# A nanobody against an Amycolatopsis anti-sigma factor antagonist

The starting design is a 122-residue nanobody that sits across a helix and a strand of its target, an anti-sigma factor antagonist from Amycolatopsis. Every structure, gain, loss and tie described here is computed, not measured.

Target sequence: MDSGLDVEWARRRDRVELTVAGEIDMATAPRLRDAIAAARTGTGIRSVRVDLSLVDFLDSSGLAVLAEAHSACAEDGQRMEVVCANQAVRRPLRITGLDRVLTVVEPAPVGVGGSTSAARGGAARCG

Starting design: QVQLQESGGGLVQAGGSLRLSCAVSGSGLSILPAGWYRQAPGKQREFVASINDKAKTYYRDSVKGRFTISRDNAKNTVYLQMNSLKPEDTAVYYCNAFIEIRGDVEIARDYWGQGTQVTVSS

The two are predicted to dock like this:
């Protein structure tokens, strides 16, 4: 049965990158909270990237999780970035003002040096 | 291959108790946060309880004081003790665990069990 949210992370040296897909709402937000907390507690982690580019719904439960993660990272001397690629994420962040608190970045080009711009629209949607 | 196996579900009268177990099998793994979720017919899956690798626990408000989550790292098993059960606790209970698999890059993802039915009769 579809759980509504998929989370995976990878740690390398002082960085961790979480990839999140699906919907972040009251039913799924506790999993996101637990995932971010687990991912960032690795020894020597200084940088936390939460990639929401595949998230298609974000409500107040998810916003609270991101705000709490931001505060926890700041307390522990970790920098947190949120990757945002669409209005389903960008709009709730903007409406609540959280986009001025969090460090929000665009997704990196797919394949680094490969063809893409799919995130930028146009004919570069590869796939 | 990582597998999660729930056990301990069944039929119980209101006010009764059940203990759910979730055994995690596989080699070269570490269990990070783990928890229990439940889904009643026609409803969305909802959070019940979780426990992290430092034994900090979180509970849904409606089960706090009645349910206790715990873990036994030597057995790779997570437990949910459910006391004072009510008909509204009737659901399929799913185990969820974030599991790290060793390599040059430490990668972790969540895994789910198949679920165990809990039915509380009045």
């Amino acid at each position: 049965m579809d759980s509504g949210l998929d989370v995976e992370w990878a740690r390398r040296r002082d960085r961790v990158e979480l990839t999140v897909a699906g919907e972040i709402d009251m039913a799924t937000a506790p999993r996101l909270r637990d995932a971010i907390a687990a991912a960032r507690t690795g020894t020597g982690i200084r940088s936390v990237r939460v990639d929401l580019s595949l998230v298609d719904f974000l409500d107040s439960s998810g916003l609270a999780v991101l705000a709490e993660a931001h505060s926890a990272c700041a307390e522990d001397g970790q920098r947190m970035e949120v990757v945002c690629a669409n209005q389903a994420v960008r709009r709730p962040l903007r409406i609540t003002g959280l986009d001025r608190v969090l460090t929000v970045v665009e997704p990196a080009p797919v394949g680094v040096g490969g063809s893409t711009s799919a995130a930028r629209g146009g004919a570069a949607r590869c796939g | 291959q990582v597998q999660l196996q729930e056990s301990g579900g069944g039929l119980v009268q209101a006010g009764g108790s059940l203990r759910l177990s979730c055994a995690v099998s596989g080699s070269g793994l570490s269990i990070l946060p783990a928890g229990w979720y439940r889904q009643a017919p026609g409803k969305q899956r909802e959070f019940v309880a979780s426990i992290n690798d430092k034994a900090k626990t979180y509970y849904r408000d409606s089960v706090k004081g009645r349910f206790t989550i715990s873990r036994d790292n030597a057995k790779n098993t997570v437990y949910l003790q459910m006391n004072s059960l009510k008909p509204e606790d009737t659901a399929v209970y799913y185990c969820n665990a974030f599991i790290e698999i060793r390599g040059d890059v430490e990668i972790a993802r969540d895994y789910w069990g198949q679920g165990t039915q809990v039915t509380v009769s009045s």

Numbering is sequential along each chain, with no antibody scheme. The binder's CDR3 runs beside the target strand, Glu106 and Ala108 making backbone hydrogen bonds to target Arg11 and Trp9. Binder Phe98 bridges strand and helix, while CDR1, CDR2 and framework residues cover the target helix from Pro30 to Ala38.

## Round 1: Phe98Glu and Val105Ile

In CDR3, Phe98 rests against target Val7, Trp9 and Ala35, and Val105 against target Ala10 and Arg12. Together, the changes make predicted binding far weaker. No reliable pose emerges. Burying a carboxylate in a nonpolar patch is a likely cause, though neither change is tested alone.

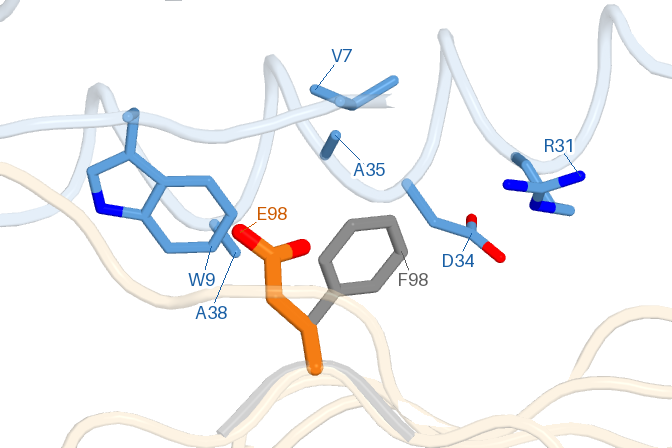
Phe98Glu overlaid on the earlier pose, with the old side chain gray, the new orange, and target Val7, Trp9, Arg31, Asp34, Ala35 and Ala38 blue. Each close-up shows one of several predicted models, with close polar atoms joined by dashes; some don't hold up in repeat predictions, and the text doesn't count them.

## Round 2: Asn96Asp and Glu100Asp

CDR3's Asn96 grazes target Arg31, while Glu100 forms a salt bridge with target Arg11. This pair is expected to weaken the complex. Asp96 still only grazes its neighbor, Asp100 has no lasting contact, and binder Val105 leaves target Ala10. Aspartate, one methylene shorter, may be unable to reach target Arg11.

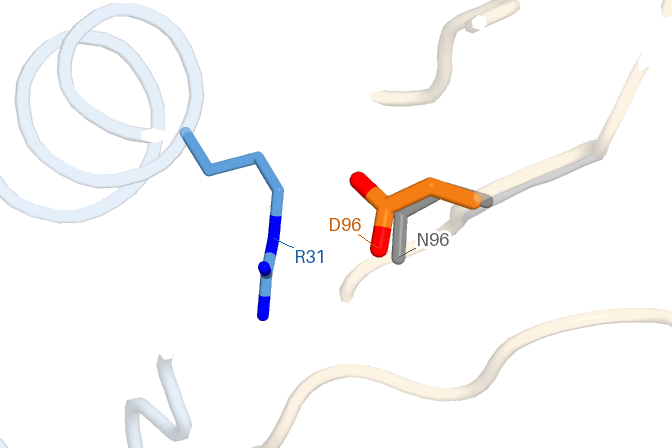
Asn96Asp beside target Arg31.

## Round 3: Asn52Phe and Glu106Leu

Asn52 in CDR2 has no stable partner; Glu106 in CDR3 holds target Arg11 by both backbone and salt bridge. Against the starting design, the changes are predicted to give a better binder, which becomes the working design.

Phe52 covers target Asp34, Ala37 and Ala38. Leu106 keeps the backbone bond and lies along target Arg11, and framework Tyr37 gains a hydrogen bond to the backbone of target Arg31. The added packing plausibly outweighs the lost salt bridge.

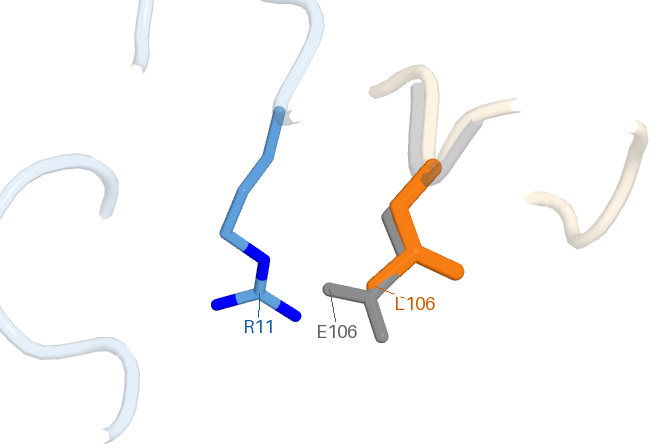
Glu106Leu beside target Arg11.

## Round 4: Leu32Phe and Phe98Leu

Leu32 in CDR1 now brushes target Trp9, and Phe98 contacts target Val7, Trp9 and Ala35. The modeled complex suggests that swapping these side chains greatly loosens binding. Phe32 reaches target Ala38, while Leu98 loses target Val7. Leucine may underfill the space between strand and helix, although the larger residue at 32 could also contribute.

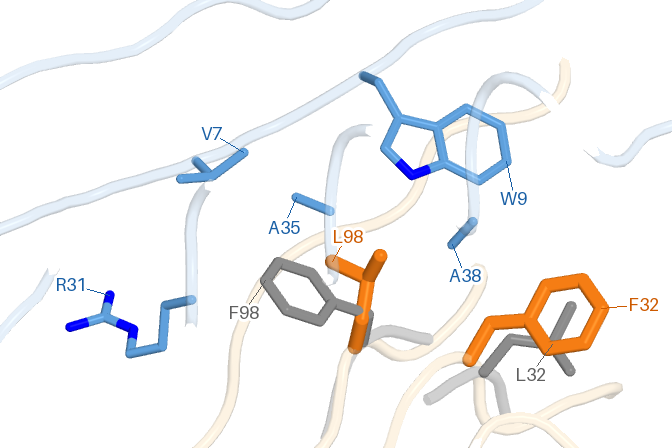
Phe98Leu and Leu32Phe among target Val7, Trp9, Arg31, Ala35 and Ala38.

## Round 5: Asp53Ser and Ala108Leu

Asp53 in CDR2 makes no persistent contact, whereas CDR3's Ala108 nestles against target Trp9 and bonds to its backbone. The predicted interface is far worse than the working design's. The binder finds no convincing placement, perhaps because leucine is too bulky to fit beside the tryptophan.

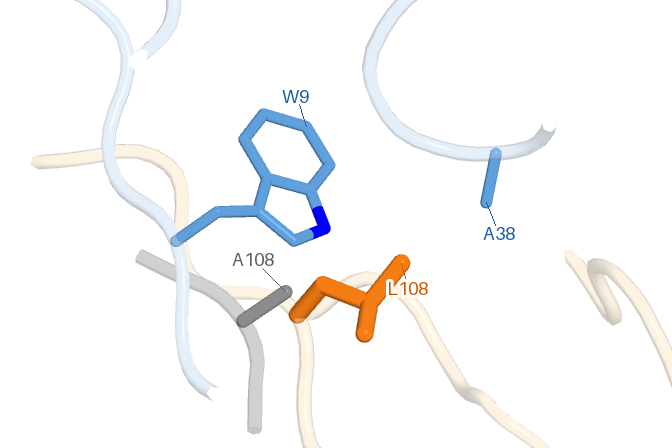
Ala108Leu with target Trp9 and Ala38.

## Round 6: Arg109Glu

Arg109 in CDR3 lies against target Glu8. Reversing its charge makes computed binding much weaker. No dependable pose remains, and this single change is responsible. Repulsion between the two glutamates is the likely reason.

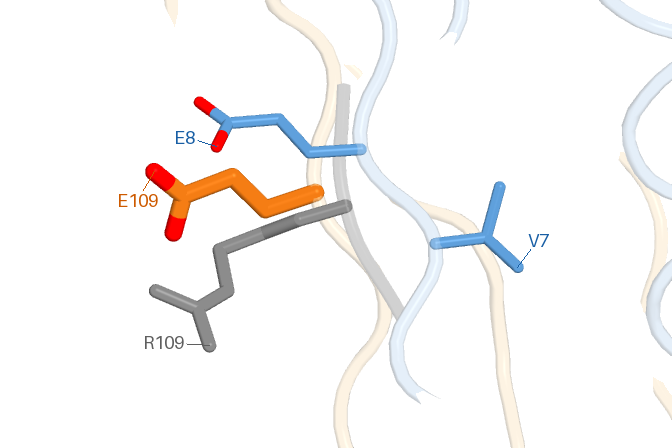
Arg109Glu overlaid on the earlier pose, near target Val7 and Glu8.

## Round 7: Phe52Met and Phe98Gly

Phe52 covers target Asp34, Ala37 and Ala38, and Phe98 meets target Val7, Trp9 and Ala35. Replacing both rings is expected to weaken the complex severely. The binder cannot be placed with confidence. Glycine probably leaves a cavity: all three variants lacking Phe98 fare badly, though each carries a second change.

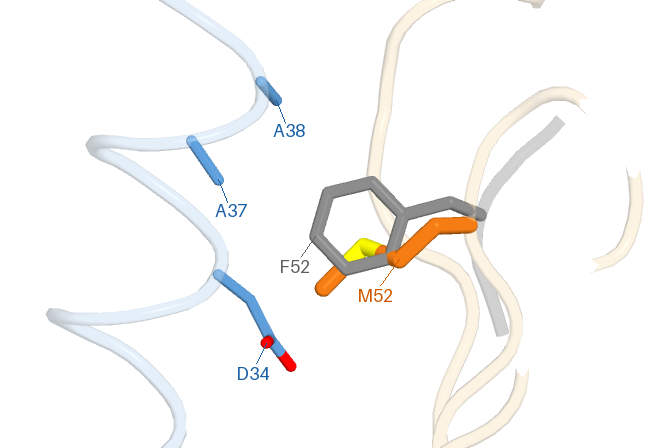
Phe52Met overlaid on the earlier pose, near target Asp34, Ala37 and Ala38.

## Round 8: Pro33Gly and Tyr58Leu

CDR1's Pro33 sits on target Asp34 and Ala38, and CDR2's Tyr58 on target Arg33. The changes are predicted to leave a far poorer binder than the working design. Its pose is uncertain. Glycine may make CDR1 too flexible while leucine removes an aromatic face from the helix.

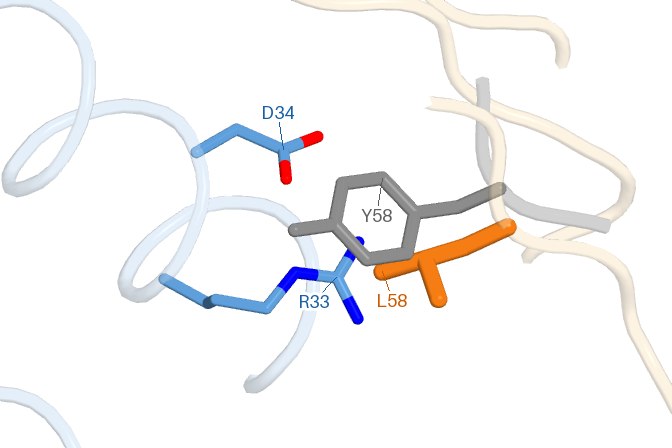
Tyr58Leu beside target Arg33 and Asp34.

## Round 9: Tyr58Glu and Ile107Thr

Tyr58 leans on target Arg33, and CDR3's Ile107 on target Glu8. Modeling suggests that these changes leave binding about the same, and they are not kept. Glu58 still contacts target Arg33, while Thr107 meets target Ala10. A complementary charge may compensate for the missing ring, and threonine retains the branched shape that suits a strand.

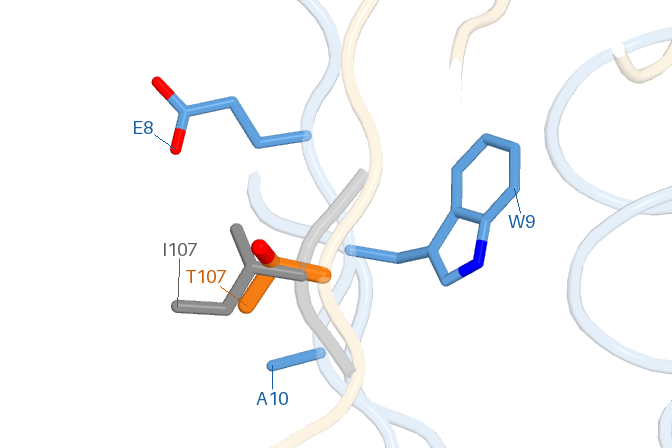
Ile107Thr along target Glu8, Trp9 and Ala10.

## Round 10: Tyr58Val and Asp110Asn

Tyr58 contacts target Arg33, and Asp110 in CDR3 forms a salt bridge with target Arg31. The modeled interface comes out far worse than the working design's. No trustworthy pose is found. Neutral asparagine cannot keep the salt bridge and valine offers little reach, so either could account for the loss.

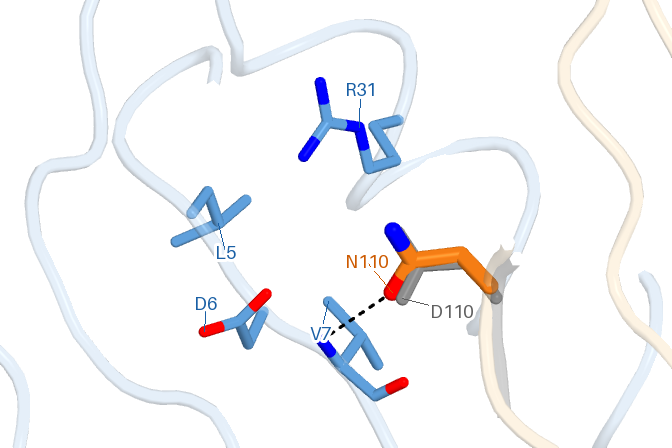
Asp110Asn near target Leu5, Asp6, Val7 and Arg31.

## Round 11: Leu106Glu and Asp110Glu

Leu106 lies along target Arg11 and bonds to its backbone; Asp110 pairs with target Arg31. The two glutamates make predicted binding little different, so the working design stands. The backbone bond and salt bridge survive, apparently enough to offset lost packing, including that of binder Phe52 on target Ala38 and of binder Ile107 and Arg109 on target Glu8.

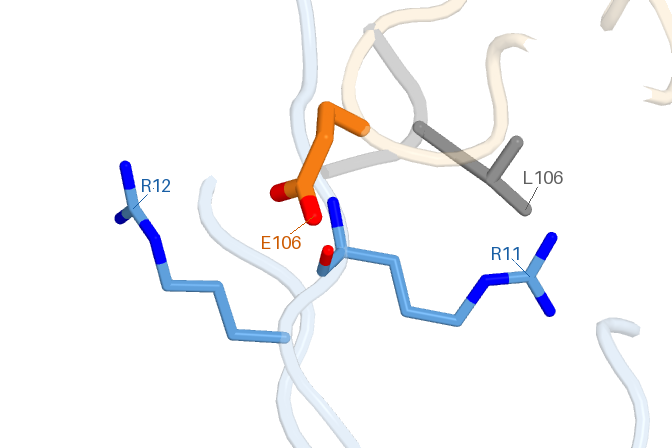
Leu106Glu beside target Arg11 and Arg12.

## Round 12: Phe52Leu

Phe52 spans Asp34, Ala37 and Ala38 of the target helix. Leucine here is expected to strengthen the complex, and it is carried forward. Leu52 touches only target Asp34, while binder Phe98 gains contact with target Arg31. The smaller side chain may let the binder settle better, though the contacts alone do not establish why.

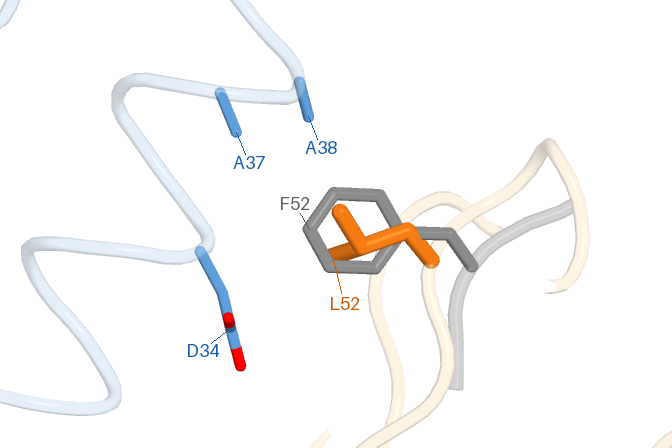
Phe52Leu with target Asp34, Ala37 and Ala38.

## Round 13: Pro33Arg

Pro33 in CDR1 rests on target Asp34 and Ala38. Against the working design, arginine is predicted to give a much poorer binder. No credible pose results. Despite the acidic neighbor, there is probably too little room for so long a side chain.

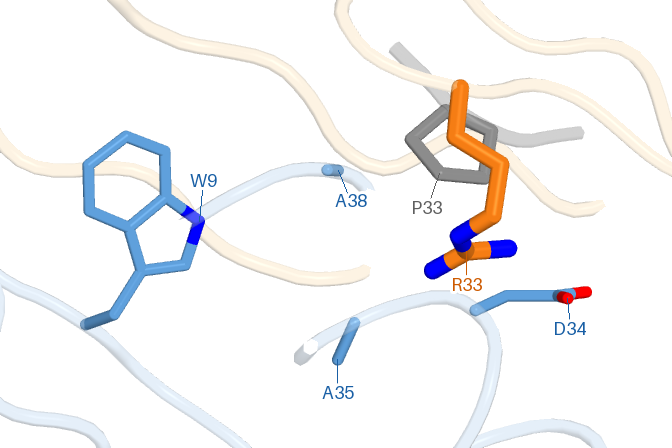
Pro33Arg among target Trp9, Asp34, Ala35 and Ala38.

## Round 14: Tyr58Leu

Tyr58, lying against target Arg33, is now changed alone. The modeled complex suggests that leucine loosens binding. Leu58 still touches target Arg33, but binder Ser50 loses the hydrogen bond it makes to that residue in the working design. Tyrosine's ring, or glutamate's charge in round 9, may hold the arginine better than an aliphatic group does.

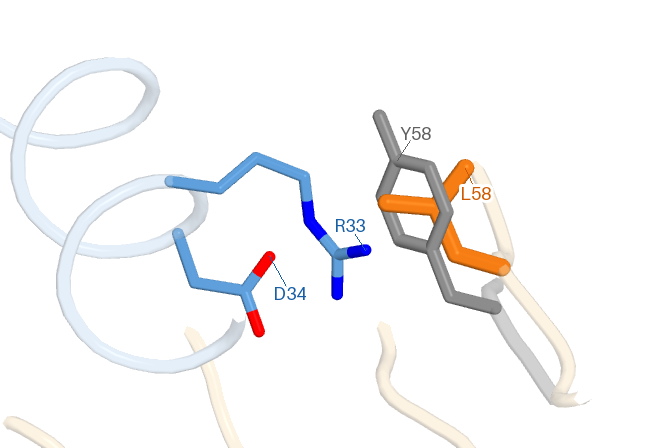
Tyr58Leu with target Arg33 and Asp34.

## Round 15: Pro33Ala and Asp110Glu

Pro33 contacts target Asp34 and Ala38. Asp110 pairs with target Arg31 but also sits near the like charge of target Asp6. The predicted interface is better than the working design's, and both changes are kept.

Ala33 only skims the helix, and binder Trp112 leaves target Ser3. Glu110 retains the salt bridge without the close approach to target Asp6. Reduced repulsion may help, but Asp110Glu was also part of a tie in round 11, so neither change earns sole credit.

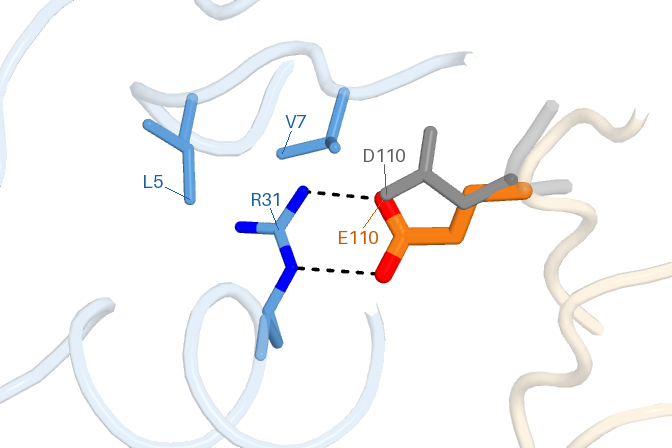
Asp110Glu near target Leu5, Val7 and Arg31.

## Round 16: Ala55Gly and Ile107Val

Ala55 in CDR2 has no regular contact, and Ile107 now only brushes target Glu8, Trp9 and Ala10. Trimming both makes computed binding essentially no different, and neither change is kept. Gly55 and Val107 behave like their predecessors, while framework Gln44 picks up target Ala27. Both changed side chains appear peripheral.

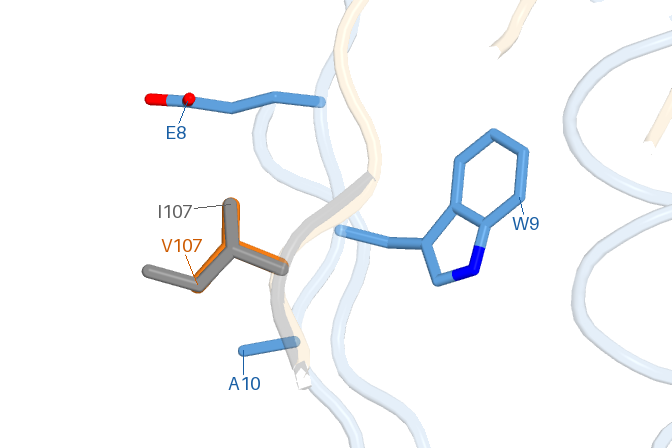
Ile107Val along target Glu8, Trp9 and Ala10.

## The final design: Pro33Ala, Asn52Leu, Glu106Leu and Asp110Glu

The best design is that of round 15. It has a confidently modeled interface and is predicted to bind far better than the start.

Final design: QVQLQESGGGLVQAGGSLRLSCAVSGSGLSILAAGWYRQAPGKQREFVASILDKAKTYYRDSVKGRFTISRDNAKNTVYLQMNSLKPEDTAVYYCNAFIEIRGDVLIAREYWGQGTQVTVSS

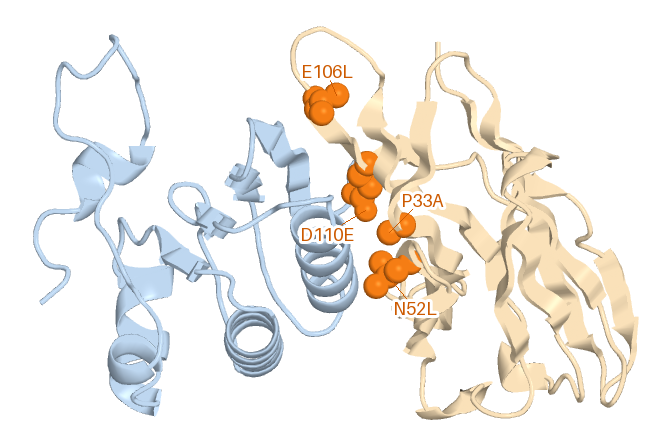
The final complex, with the target pale blue, the binder pale orange, and side chains that differ from the start as orange spheres.

## What this target wants from a binder

The predictions favor a CDR3 that pairs with the target strand through the backbones of binder positions 106 and 108, with small alanine at 108 and phenylalanine at 98 between target Trp9 and the helix. They also favor matched charges: binder Arg109 opposite target Glu8, and an acid at 110 opposite target Arg31.

Along the helix, the models prefer leucine to phenylalanine at binder position 52, compact alanine or proline at 33, and tyrosine or possibly glutamate at 58. Binder positions 55 and 107 appear to tolerate modest changes.

The clearest things to avoid, each tested alone, are glutamate at 109, arginine at 33 and, less severely, leucine at 58. Paired changes also argue, with less certainty, against replacing Phe98, enlarging Ala108, shortening Glu100, neutralizing position 110 or placing glycine at 33.